User: A tyrosine on one of the target's helices sits between two loops of my nanobody. The target is a Paenibacillus helix-turn-helix conjugative transposon-like domain-containing protein.

Target: MEAEGTRNPEGISHQFVETVKKAQNGDKASMEDILSLFSVDIEYLSKFIMLPREEAIQTLKIELMNIVYQDL

Starting binder: EVQLVESGGRLVRTGGSLRLSCAASGFTVGNYLGGWFRQAPGKEREVVAAIARLFGLTMHADFVKGRFTISRDNAKNTVYLQMNSLKPEDTAVYYCAAIEPIDPDRERYYWGQGTQVTVSS

What surrounds that tyrosine?

Model: Target Y44 meets CDR1 and CDR3, while CDR2 covers nearby D41 and a hydrophobic patch around F38. Numbering is sequential along each chain, not by antibody convention. All structures and outcomes here are computed, with no laboratory measurement behind them. Each round is compared with the parent, the best design so far.

User: Binder L54 touches target F38, and binder F55 touches F16, F38, L64 and I67. Will the target be bound less tightly after L54I and F55L?

Model: No, more tightly in the prediction, so this becomes the parent. I54 keeps target F38, L55 trades I67 for L72, and CDR3 rearranges its contacts with Y44. Branched aliphatic side chains may fit the patch better, though neither swap is isolated here.

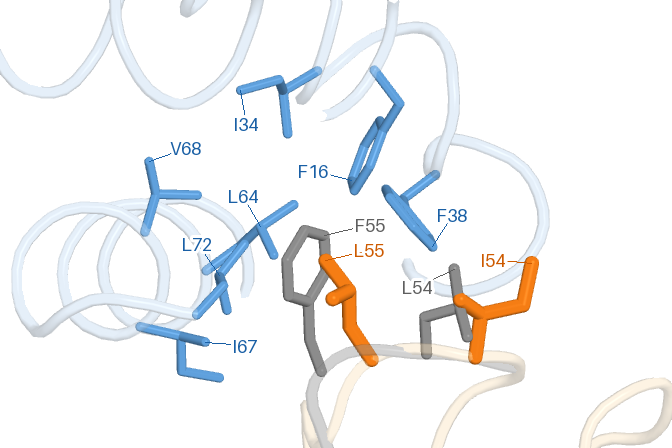
L54I and F55L, old side chains gray and new ones orange, with target residues including F16, F38 and L64 in blue. Throughout, dashed lines are the polar contacts of just the one model drawn; a bond that most other predictions lack is treated as absent in the text.

User: Binder I51 only grazes target L45. Is I51Y an upgrade for binding?

Model: Yes, a large predicted upgrade, and it is kept. Y51 merely brushes target Y44 and L45, but the pose shifts: Y44 gains a hydrogen bond from binder G34's backbone and packing from A50. The benefit is probably indirect.

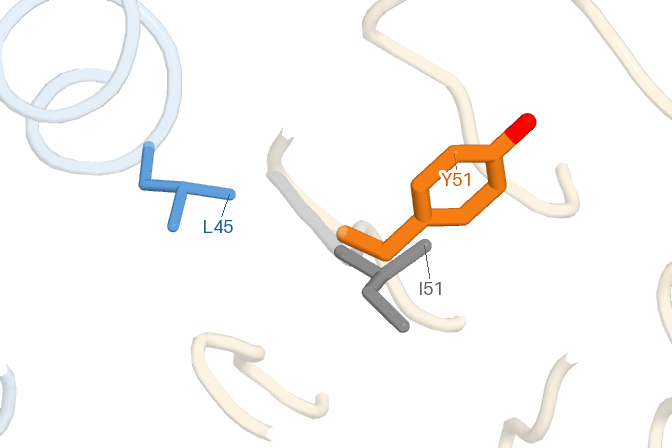
I51Y beside target L45.

User: Binder A52 rests against target D41 and L45. Summarise the binding consequence of A52G.

Model: Predicted binding is essentially unaltered, and the parent stays. Glycine hardly reaches either residue, but binder R53 gains a hydrogen bond to target L37's backbone, perhaps compensating.

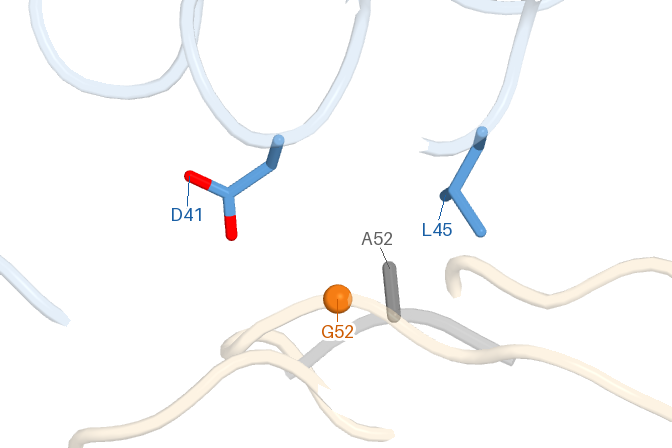
A52G with target D41 and L45.

User: Binder V29 has no stable contact, I54 now meets target F38, L64 and I67, and binder I102 skims V40. True or false: the V29I, I54Y, I102L variant binds less tightly than the parent.

Model: True, far less tightly by prediction. The pose shifts, Y54 retains only target F38, and neither other new residue holds a contact. Tyrosine may be too bulky or polar for the patch, but the swaps cannot be separated.

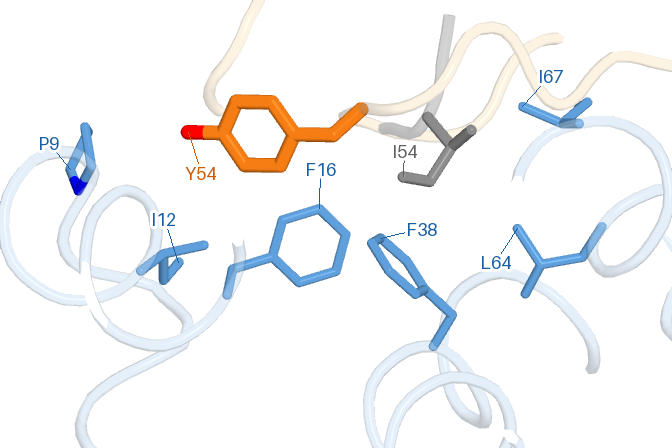
I54Y among target F16, F38, L64 and I67.

User: Binder L33 lies against target D41 and Y44. If we introduce L33V, plus I102Y at the position skimming target V40, should we expect improvement?

Model: No, expect a steep decline. V33 loses target Y44, as do binder G34 and A50, and Y102 makes no lasting contact. Valine may be too short to support the ring.

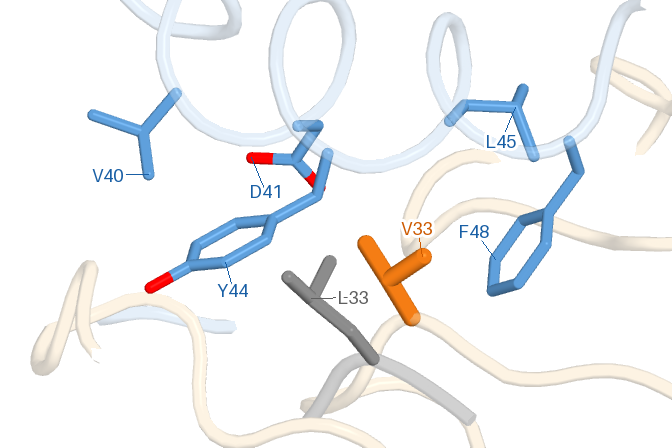
L33V near target D41 and Y44.

User: Binder I99 touches target Y44. Will the target be bound less tightly after I99V?

Model: No, tighter binding is predicted, and V99 carries forward. It still touches Y44, while binder L57 gains target L64. A smaller side chain may let the surfaces settle together.

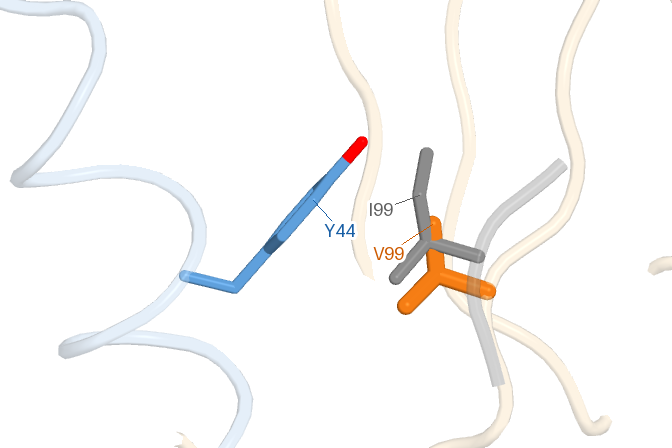
I99V beside target Y44.

User: Binder Y51 brushes target Y44 and L45, A52 meets D41 and L45, and binder D103 has no stable partner. Are Y51I, A52G and D103G together an upgrade?

Model: Yes, a predicted upgrade and the new parent. I51 and G52 make only glancing contact, and G103 nothing steady. In a shifted pose, binder R53 bonds to target L37's backbone and binder L55 gains F16 and F38, while I54 leaves L64 and I67. Since Y51 helps in the earlier parent and A52G alone is neutral, context seems to matter, possibly through loop flexibility.

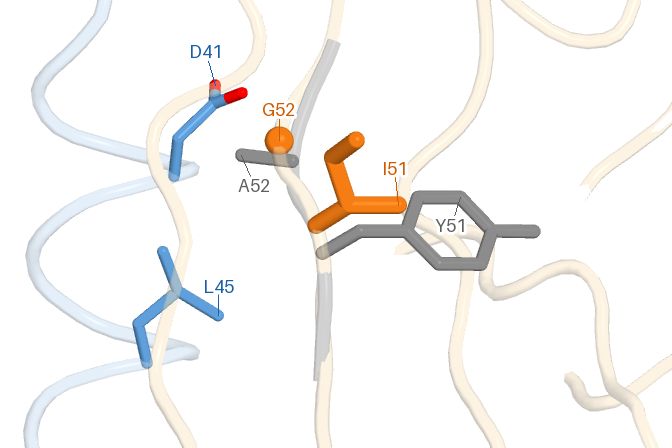
Y51I and A52G with target D41 and L45.

User: Binder F27 has no steady contact, and V99 touches target Y44. True or false: F27V with V99F binds less tightly.

Model: True, modelled binding is far weaker. F99 meets target F48 instead of Y44, suggesting the ring cannot fit valine's space. F27V might also disturb CDR1.

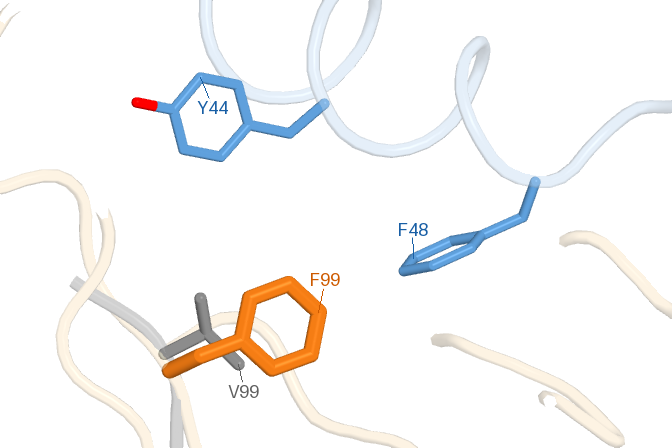
V99F with target Y44 and F48.

User: Binder Y32 also lacks a stable contact. Should we expect Y32N to improve things?

Model: No, expect no meaningful change, so the parent stands. N32 reaches target M1, and binder D105 gains backbone hydrogen bonds to E43 and K47. These extra contacts bring no evident benefit.

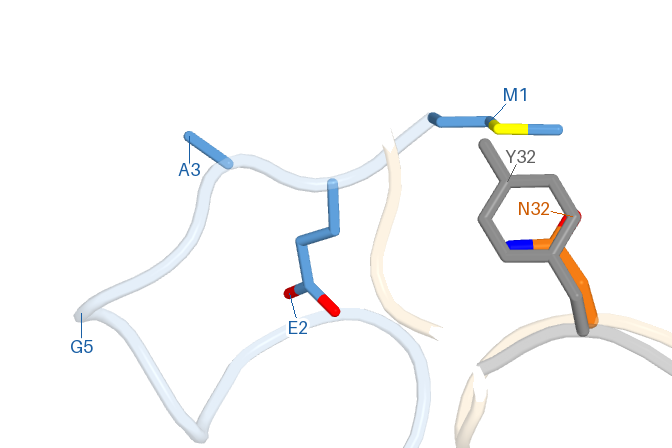
Y32N near target M1, E2, A3 and G5.

User: Binder L33 meets target D41 and Y44, while M59 covers target L45 and F48. Summarise the consequence of L33T with M59Y.

Model: Greatly reduced binding is predicted. The pose shifts, putting T33 on target Y44, L45 and F48, and Y59 on I49 and L60. Binder R53 loses its L37 bond and P101 leaves V40. More polar, differently shaped side chains may pull the binder out of register.

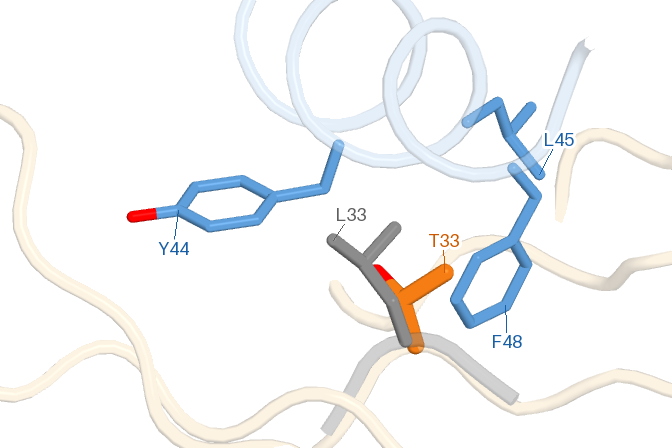
L33T with target Y44, L45 and F48, the old binder laid onto the new pose.

User: Binder V99 and P101 touch target Y44 and V40, respectively. Will the target be bound less tightly after V99L and P101V?

Model: Yes, less tightly, as modelled. Both keep their partners, so the contacts don't explain it. Leucine's bulk or the loss of proline's rigidity could be responsible.

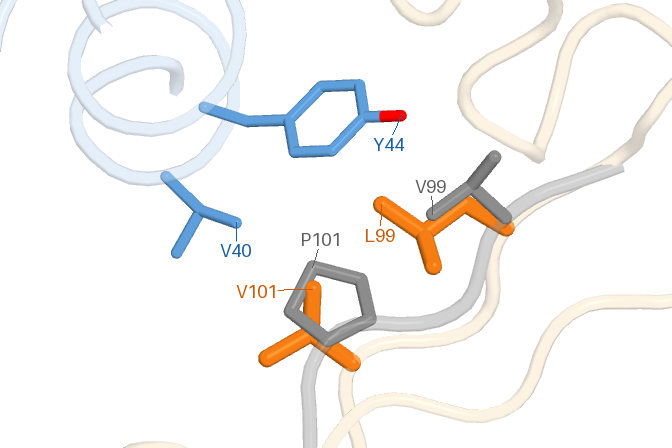
V99L and P101V with target V40 and Y44.

User: Binder I54 sits against target F16 and F38. Is I54G an upgrade?

Model: No, a large predicted downgrade. G54 scarcely reaches F38, and binder R53 loses its L37 bond. Removing the side chain probably leaves the aromatic patch poorly covered.

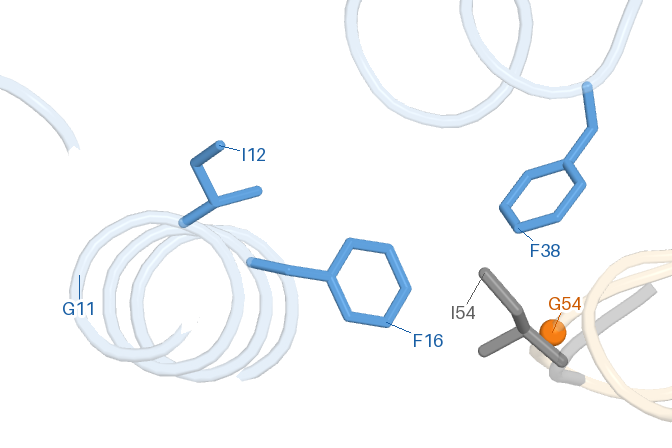
I54G near target I12, F16 and F38.

User: Binder L57 spans target L45, L60, E63, L64 and I67, with binder L33 on D41 and Y44, and P101 on V40. Summarise the consequence of L33V, L57I and P101E.

Model: Sharply reduced binding is predicted. No reliable pose emerges, so contacts cannot explain the loss or single out a swap.

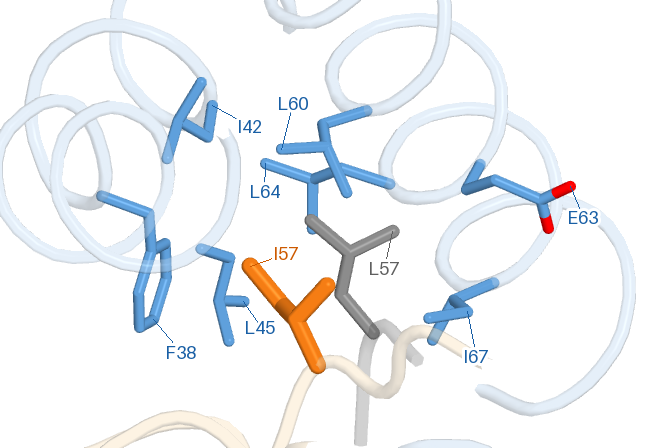
L57I among target L45, L60, E63, L64 and I67.

User: True or false: I54L, at the position touching target F16 and F38, binds less tightly than the parent.

Model: False; predicted binding is roughly equal, and I54 stays. Leucine keeps both contacts, suggesting that either side chain supplies enough nonpolar surface.

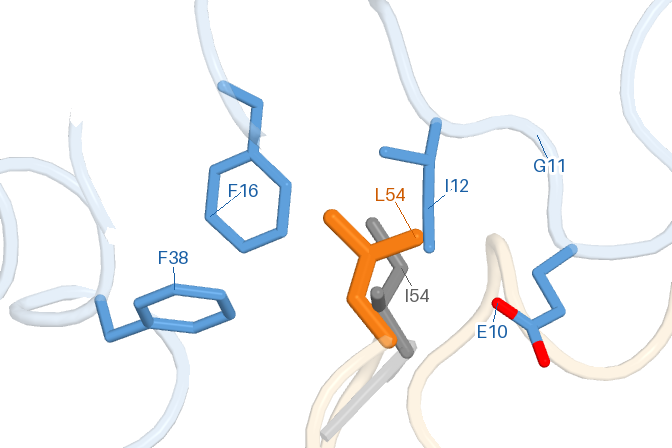
I54L near target I12, F16 and F38.

User: If we introduce L33F, replacing the leucine against target D41 and Y44, should we expect improvement?

Model: No, expect a decline. F33 keeps both and adds target V40, but binder R53 loses its L37 bond. The larger ring may nudge the neighbouring loop aside.

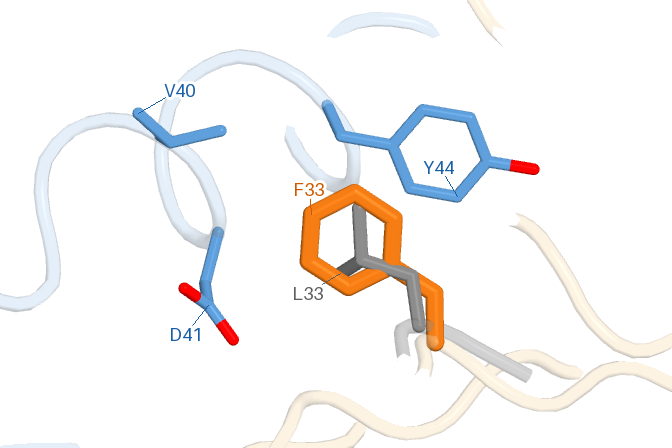
L33F with target V40, D41 and Y44.

User: Binder L55 nestles among target F16, F38, L64 and L72. Will the target be bound less tightly after L55M?

Model: Yes, weaker binding is predicted. M55 trades target L72 for I67 and V68. Flexible methionine may cost more to hold in place than compact leucine.

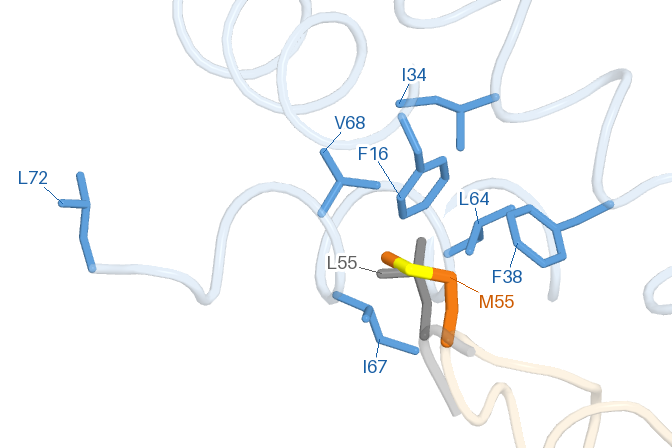
L55M among target F16, F38, L64, I67, V68 and L72.

User: Which design comes out best, and what does this target want?

Model: The round seven design, predicted to bind far better than the start, carries A52G, L54I, F55L, I99V and D103G.

Its sequence: EVQLVESGGRLVRTGGSLRLSCAASGFTVGNYLGGWFRQAPGKEREVVAAIGRILGLTMHADFVKGRFTISRDNAKNTVYLQMNSLKPEDTAVYYCAAVEPIGPDRERYYWGQGTQVTVSS

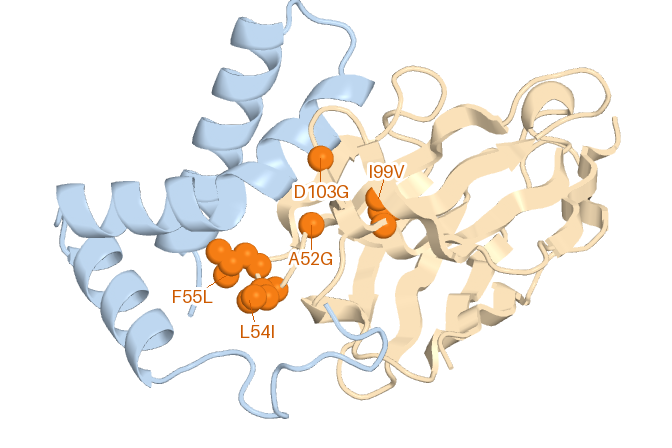
The final complex, target pale blue and binder pale orange, with side chains that differ from the start as orange spheres.

The predictions favor medium-sized aliphatic CDR2 side chains over the target's hydrophobic patch: isoleucine or leucine at binder 54 and leucine at 55. Binder L57 and M59 extend that cover, and R53 forms a salt bridge with target D41, though none is varied alone.

Around target Y44, they favor leucine at binder 33 and a small valine at 99, with P101 on neighbouring V40. Binder Y109 hydrogen-bonds to Y44, and E107 pairs with target K47. Glycines at binder 52 and 103 are favored as a combination with I51.

The predictions argue against glycine at binder 54, methionine at 55 and phenylalanine at 33. Less certainly, because they arrive with other swaps, they also disfavor tyrosine at 54 or 59, shorter residues at 33, larger ones at 99 and replacing P101.